The target is a Uma2 family endonuclease from Kribbella.

Target sequence: MRHEVVDGLLIVSYPPSSVHQQALDNLFAQLTGPCPEHLEVLREPTDFRPSDQRRLLPDLLVVPSEESTSRRVAQVALVVEVIQPTTRMVDQLLKRALYEETGVPAYWMLDAEEMTLTVLEMEGGRYVERAVVGEGGVFEAEVPFPVRVGVSRSRG

Starting minibinder sequence: GRIERLLERARRTFEGLRPRLNPAPRRELEAVYRRLLDDAEQGGPGHPILARFIEFFIDEMRAQYRRHLARQRAAAQ

Here is the predicted structure of the unmutated complex.
């Protein structure tokens, strides 16, 4: 079980299932290859601590390279969360509000059940839905860096 | 203020939808609504997270209602 803290509120969740872990591994591989030297793609056990009252464990992070020398990071360029059937709606909505308020430039939600990638990007202090990409589709990202991201269950 | 208006909108929207939802989506939305009330009773942090959380909750309730209507139209065929 994962434990995350948001301003005194505790979020308890299951880690990704094996099916959702494969989707996460696929996305990680697609981002790591083209990632420029000034950025780094990270996953567990690195946590995101934008303040002393907030401790989050995103499934995937993209951070400035100078942040990557620590177990915890304070600044991120991208957060990715995997949505599973066990993901509680209340916690998902709370996390979206938190990432927006924190100012995370890009927030991607991967629903590995539906194989849908939802891309939110910060614009004027609020998230704007940039894209919703289904299975077999490709997202042409510019944030956090130029990259083509394929949405699929496997690379068969 | 703004928080109070958002909470009232959330309350009206939730109460209007409650009798129309299947048990599983209703339980999920009820859990979110109870979390909102708990946050508000504790003097909820006077910070922007609460307002955006309520707005996202209202949006999600409306999305669930649209899915409900779509299923009813499909079943009526």
């Amino acid at each position: 079980m994962r434990h995350e803290v948001v301003d005194g509120l505790l979020i308890v969740s299951y880690p990704p299932s094996s099916v959702h872990q494969q989707a996460l591994d696929n996305l990680f591989a697609q981002l790591t290859g083209p990632c420029p030297e000034h950025l780094e793609v990270l996953r567990e056990p690195t946590d995101f601590r934008p303040s002393d009252q907030r401790r989050l464990l995103p499934d995937l992070l993209v951070v400035p390279s100078e942040e990557s020398t620590s177990r915890r990071v304070a600044q991120v360029a991208l957060v990715v969360e995997v949505i599973q059937p066990t993901t509680r709606m209340v916690d998902q909505l709370l996390k979206r509000a938190l990432y927006e308020e924190t100012g995370v430039p890009a927030y991607w939600m991967l629903d590995a059940e539906e194989m849908t990638l939802t891309v939110l990007e910060m614009e004027g202090g609020r998230y704007v839905e940039r894209a919703v990409v289904g299975e077999g589709g490709v997202f042409e990202a510019e944030v956090p860096f130029p990259v083509r991201v394929g949405v699929s269950r496997s690379r068969g | 203020g703004r928080i109070e208006r958002l909470l009232e909108r959330a309350r009206r929207t939730f109460e209007g939808l409650r009798p129309r939802l299947n048990p599983a989506p209703r339980r999920e939305l009820e859990a979110v609504y109870r979390r909102l009330l708990d946050d508000a009773e504790q003097g909820g942090p006077g910070h922007p997270i609460l307002a955006r959380f309520i707005e996202f909750f209202i949006d999600e309730m409306r999305a669930q209602y649209r899915r409900h209507l779509a299923r009813q139209r499909a079943a009526a065929q």

Every structure and outcome described here is a model's prediction, and none comes from an experiment.

The first mutant is V32->K, on the binder's second helix, where valine rests against target M89, V90 and L93. Introduced into the starting design, it produces a large predicted loss in binding. No reliable pose emerges, probably because a long, charged side chain is hard to bury among these hydrophobic residues. The start remains the working design.

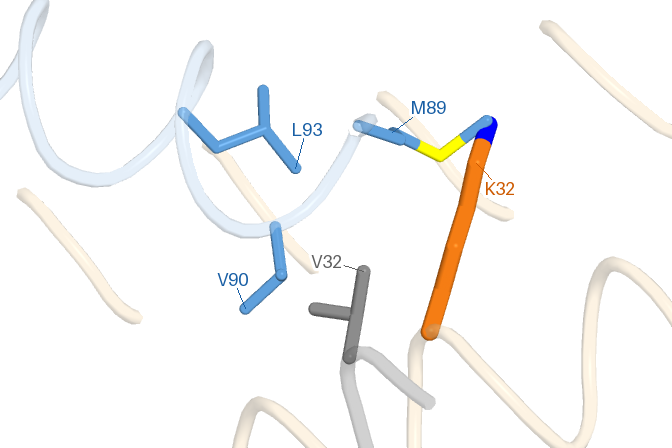
V32->K is laid onto the earlier pose, with the old side chain gray, the new one orange, and target M89, V90 and L93 blue. In every panel, a dashed line is a polar contact in that particular model; some don't hold up in repeat predictions, and the text doesn't count them.

F53->I changes a third-helix ring that lies on target V90, L93 and L94. Grafting it onto the working design leaves the modelled grip about the same. Isoleucine keeps L93 and L94 but gives up V90, while binder V32 loses L93. A smaller hydrophobe apparently suffices, though F53 stays.

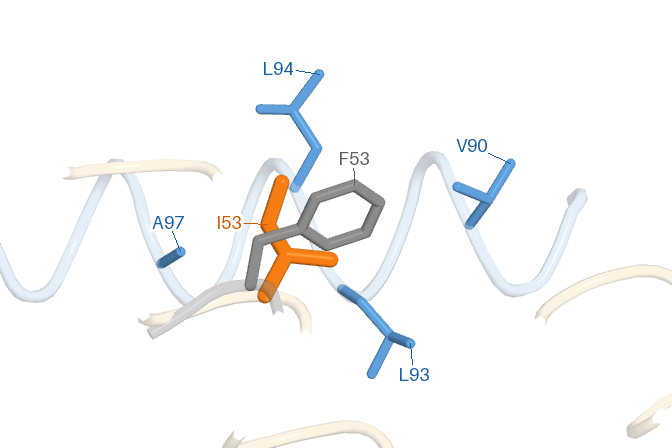
F53->I is shown with target V90, L93, L94 and A97.

V32->A + R52->P shortens the valine on the hydrophobic patch and removes a third-helix arginine that forms a salt bridge with target E100. In the presence of both, predicted binding appears greatly diminished, and the binder cannot be placed with confidence. Proline cannot make the bridge and likely disturbs the helix, but the two effects are not separated.

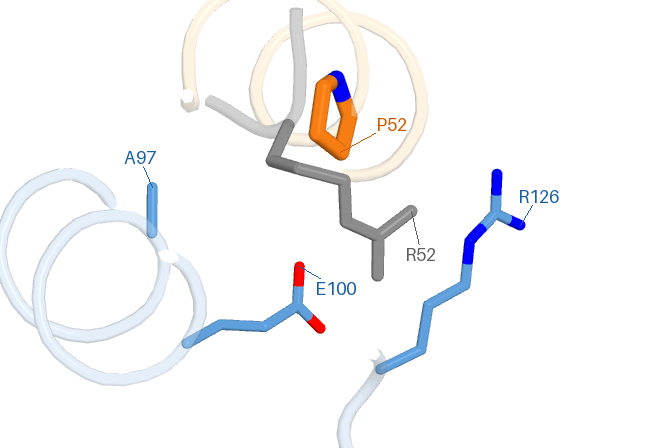
R52->P is overlaid on the earlier pose beside target A97, E100 and R126.

D39->S alters a second-helix aspartate that only grazes target L9. Under this replacement, the computed affinity hardly moves. Serine is just as marginal a neighbour for L9, and binder F57 slips off target L93. The acid seems to contribute little, and the working design is unchanged.

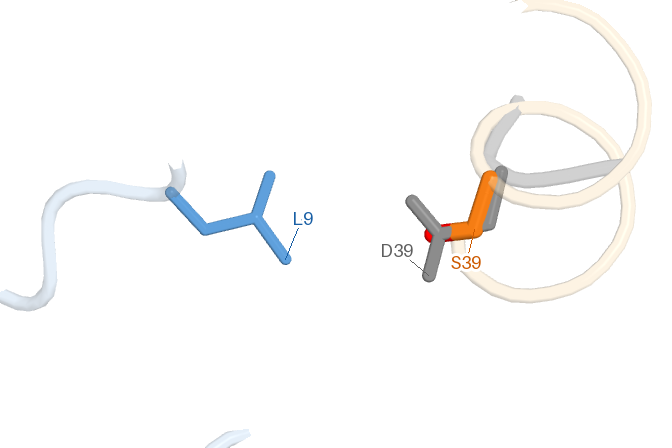
D39->S is shown beside target L9.

I49->V trims a third-helix residue seated against target A97, L98 and E101. Introduced into the working design, it produces essentially no change in predicted binding and is not kept. Valine reaches the same partners, which may explain the tolerance, while binder D39 and R52 settle against target L9 and A97, respectively.

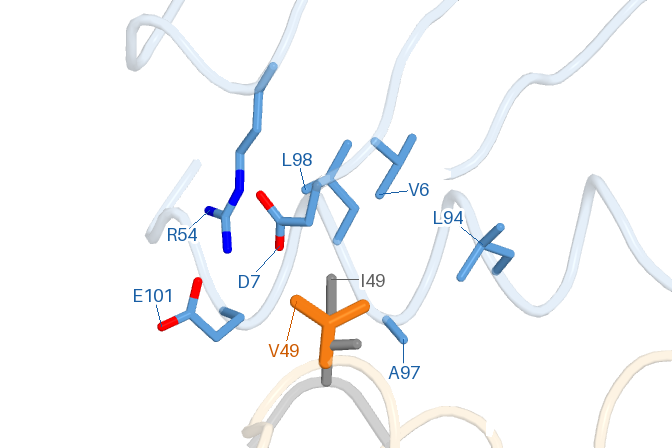
I49->V is shown among target residues including L94, A97, L98 and E101.

V32->Y puts an aromatic ring where valine meets target M89, V90 and L93. Grafting it on is predicted to loosen the grip severely, leaving no dependable pose. Since tyrosine fares as poorly as lysine, limited room may matter here as well as charge.

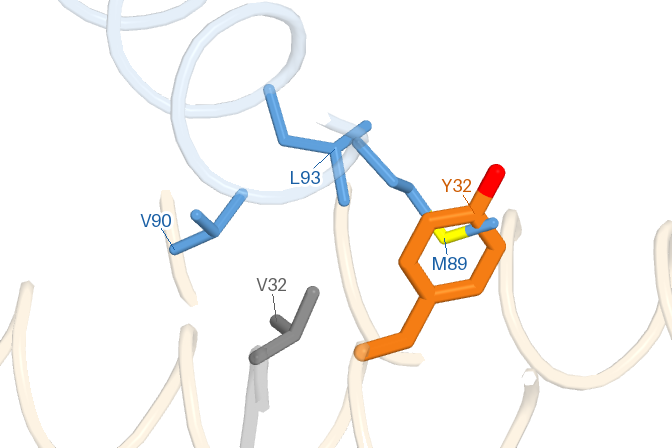
V32->Y is overlaid on the earlier pose with target M89, V90 and L93.

E60->F replaces a third-helix glutamate that leans on target M89. With phenylalanine present, modelled binding appears diminished. A ring might seem a natural partner for methionine, but the pose is too uncertain for contacts to explain the loss.

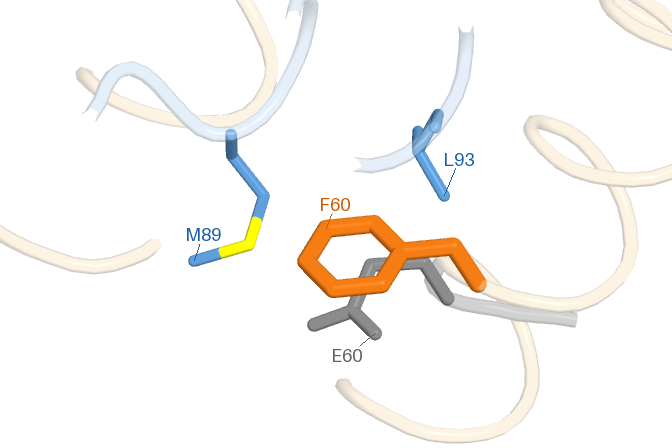
E60->F is shown with target M89 and L93.

R52->E reverses the charge of the arginine that pairs with target E100 and sits near target R126. Under it, the expected affinity falls sharply, and the complex has no well-defined arrangement. Repulsion from E100 plausibly outweighs any attraction to R126.

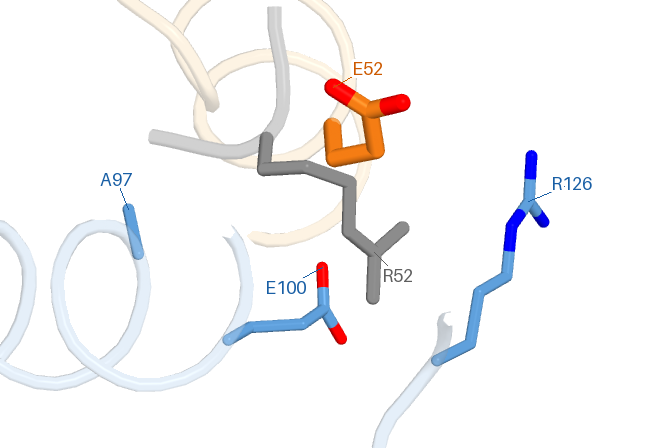
R52->E is set onto the earlier pose near target A97, E100 and R126.

D39->E + F53->W lengthens the acid at the edge of target L9 and enlarges the ring on target V90, L93 and L94. Introduced together, they produce a predicted loss in binding, with no trustworthy pose. Tryptophan may be too bulky, although the glutamate could share the blame.

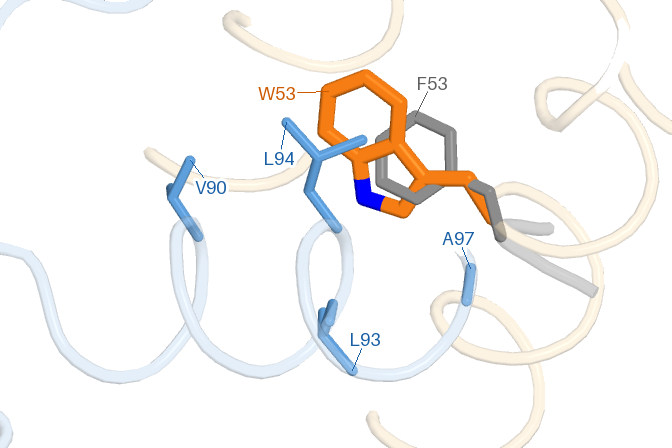
F53->W is shown against target V90, L93, L94 and A97.

R52->Q swaps the partner of target E100 for a neutral, polar residue. Grafting it onto the working design greatly loosens the computed grip, and placement is again uncertain. Glutamine suits a helix and brings no repulsion, so the missing salt bridge is the likeliest cause, and one shared with proline and glutamate. The working design is still the starting sequence.

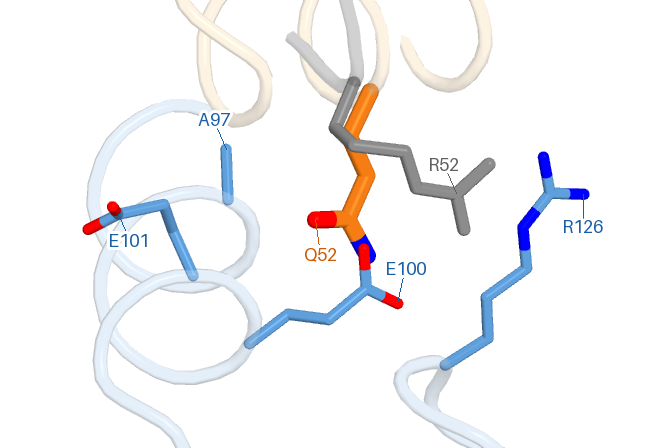
R52->Q is laid onto the earlier pose with target A97, E100, E101 and R126.

F56->L exchanges a third-helix ring that contacts target R96 and A97. In its presence, predicted binding appears greatly enhanced. Leucine keeps both partners, binder D39 now meets target L9, and binder R52 reaches A97, though it also nears the positive R96. The smaller side chain may let the helices seat more closely. This mutant becomes the working design.

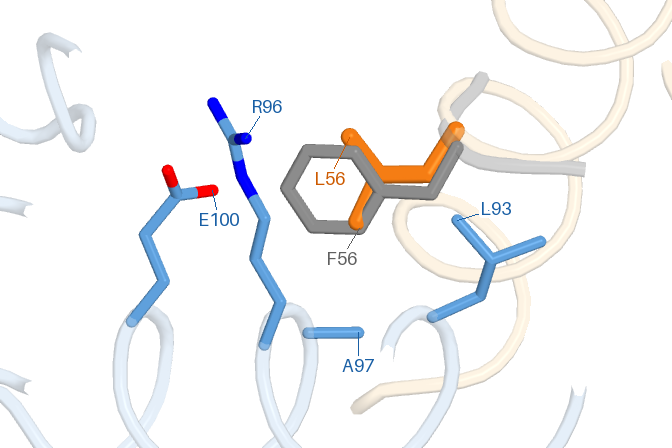
F56->L is shown with target L93, R96, A97 and E100.

D39->I replaces the aspartate now resting on target L9. Under this replacement, the modelled affinity moves upward. Isoleucine holds the same contact and probably suits a leucine neighbour better than aspartate or serine does. Elsewhere, binder E28 gains a hydrogen bond to the backbone of target M89 and binder E55 a salt bridge to target R126, while binder F57 loses target L93. I39 is carried forward.

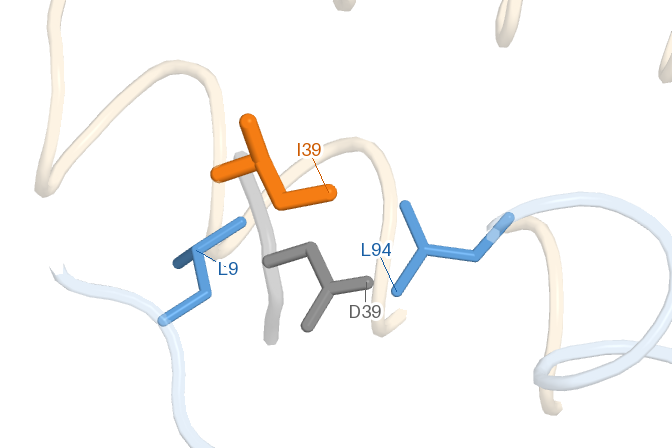
D39->I is shown with target L9 and L94.

L36->F + G43->L changes two second-helix positions that have no consistent contact with the target. Introduced into the working design, the pair produces a predicted gain in binding. F36 only brushes target V90, whereas L43 lies against target L9 and L94. Binder V32, I39 and Q42 pick up target T86, L94 and L9, respectively, although V32 leaves target L93 and binder E28 releases target M89. Wider hydrophobic coverage through L43 is a plausible explanation, but neither replacement is tested alone. Both are kept.

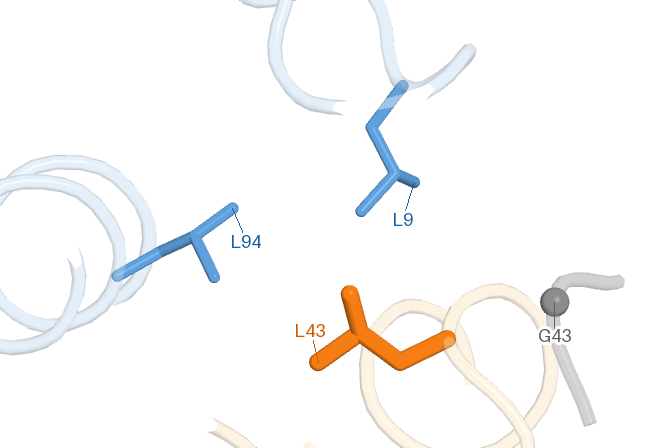
G43->L is shown beside target L9 and L94.

F57->M makes a flexible chain of a third-helix ring that now touches target V90 and L93. Grafting it on leaves the expected grip much as it was. Methionine retains only V90, suggesting that the L93 contact is dispensable from this position. F57 stays.

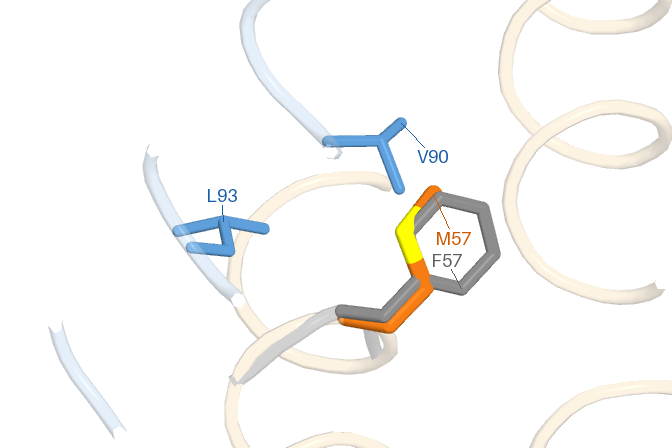
F57->M is shown with target V90 and L93.

V32->A + Q64->F shrinks the valine, now against target T86, T87 and V90, and replaces a third-helix glutamine that skims target T86 and M89. With both present, computed binding appears largely unaffected, and neither is adopted. Alanine makes only glancing contact with M89 and V90, while F64 rests on T86. Either alanine is tolerated or the new ring compensates for it.

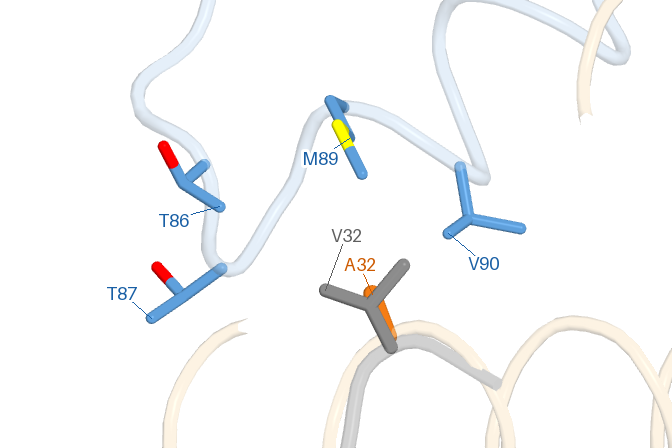
V32->A is shown among target T86, T87, M89 and V90.

R2->K alters a first-helix arginine close to the like-charged target R126. Under it, the predicted affinity stays about level. Lysine has no persistent target contact, so the repulsion was probably minor, and R2 remains.

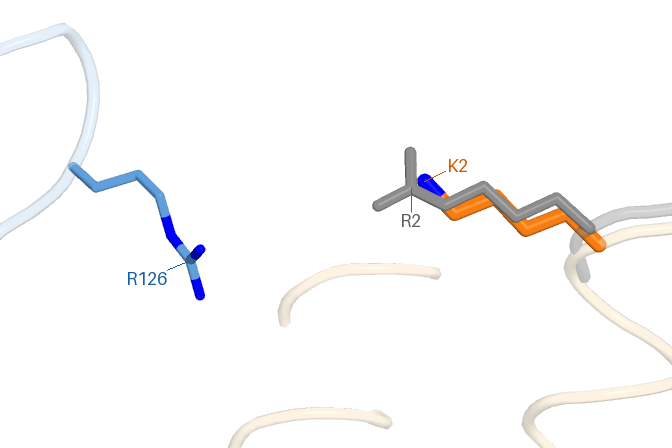
R2->K is shown near target R126.

Q64->T shortens the glutamine at the fringe of target T86 and M89. Introduced into the working design, it produces no appreciable change in modelled binding and is left out. Threonine just grazes M89, as would fit a peripheral position.

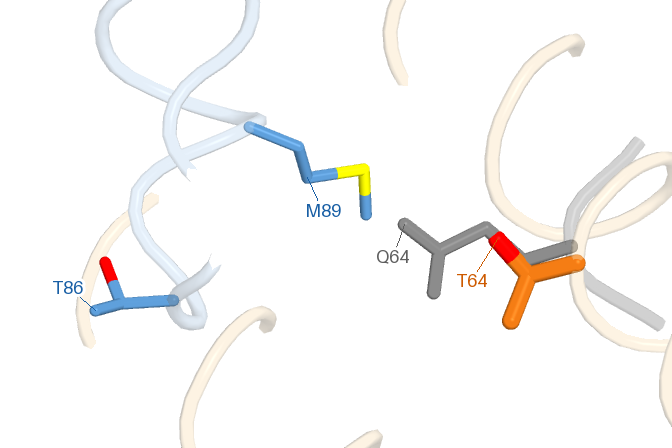
Q64->T is shown with target T86 and M89.

E60->R reverses the charge of a residue now lying along target M89 and L93. Grafting it on leaves the predicted grip essentially unchanged, so E60 stays. Arginine keeps both contacts. Given the earlier loss with phenylalanine, a flexible chain with a polar tip may matter more than the sign of the charge.

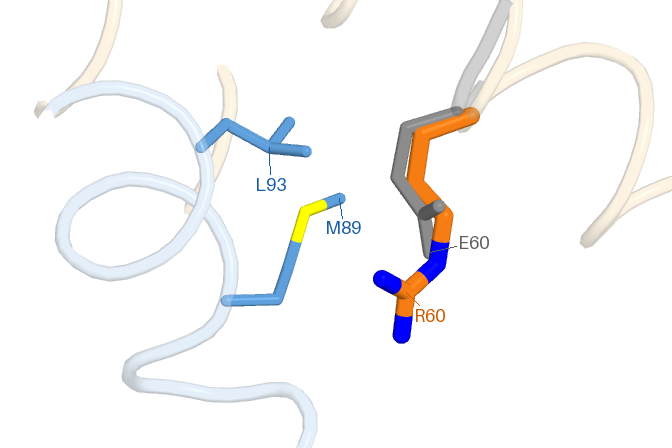
E60->R is shown alongside target M89 and L93.

R35->Y + F53->E replaces a second-helix arginine that touches target V90 and forms a salt bridge with target D91, along with the ring on target V90, L93 and L94. In their presence, computed binding appears greatly diminished. Y35 retains V90 and hydrogen-bonds to D91, while E53 contacts L93 and L94 and hydrogen-bonds to the L94 backbone. Binder V32 and I39 lose target T86 and L94, respectively. Burying an acid and surrendering the salt bridge could both be costly, and this mutant cannot distinguish them.

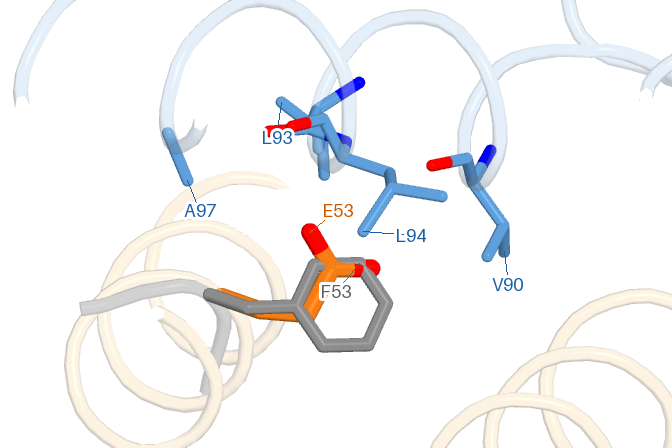
F53->E is shown against target V90, L93, L94 and A97.

The best design of the series carries F56->L + D39->I + L36->F + G43->L. It has a confidently modelled interface and is predicted to bind far better than the start.

Final sequence: GRIERLLERARRTFEGLRPRLNPAPRRELEAVYRRFLDIAEQLGPGHPILARFIELFIDEMRAQYRRHLARQRAAAQ

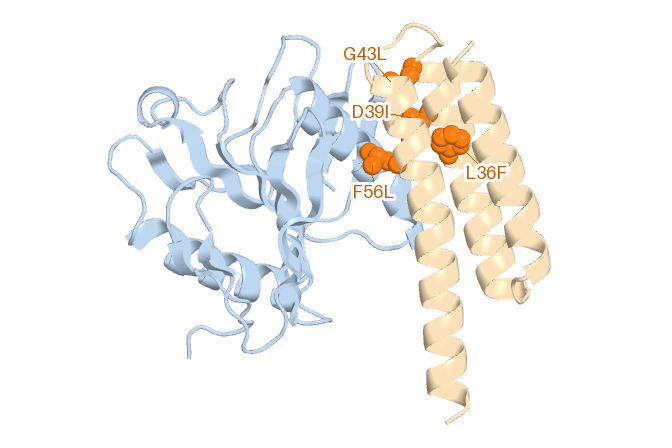
The whole final complex is shown with the target pale blue, the binder pale orange and the side chains that differ from the start as orange spheres.

The predictions favor a binder that covers the target's hydrophobic surface, from M89 to L98 and across to L9, with nonpolar side chains of suitable size. On the binder, that means leucine over phenylalanine at 56, isoleucine at 39, a compact residue such as valine at 32, and L43 with F36, which are supported only as a pair. There is latitude for isoleucine or valine at 49, phenylalanine or isoleucine at 53, and phenylalanine or methionine at 57.

Around that core, the predictions favor arginine at 52 facing target E100, and accept glutamate or arginine at 60. Binder R35 opposite target D91 is worth retaining, on less direct evidence. They argue against lysine or tyrosine at 32, phenylalanine at 60 and losing the positive charge at 52, and the paired mutants suggest avoiding tryptophan or an acid at 53.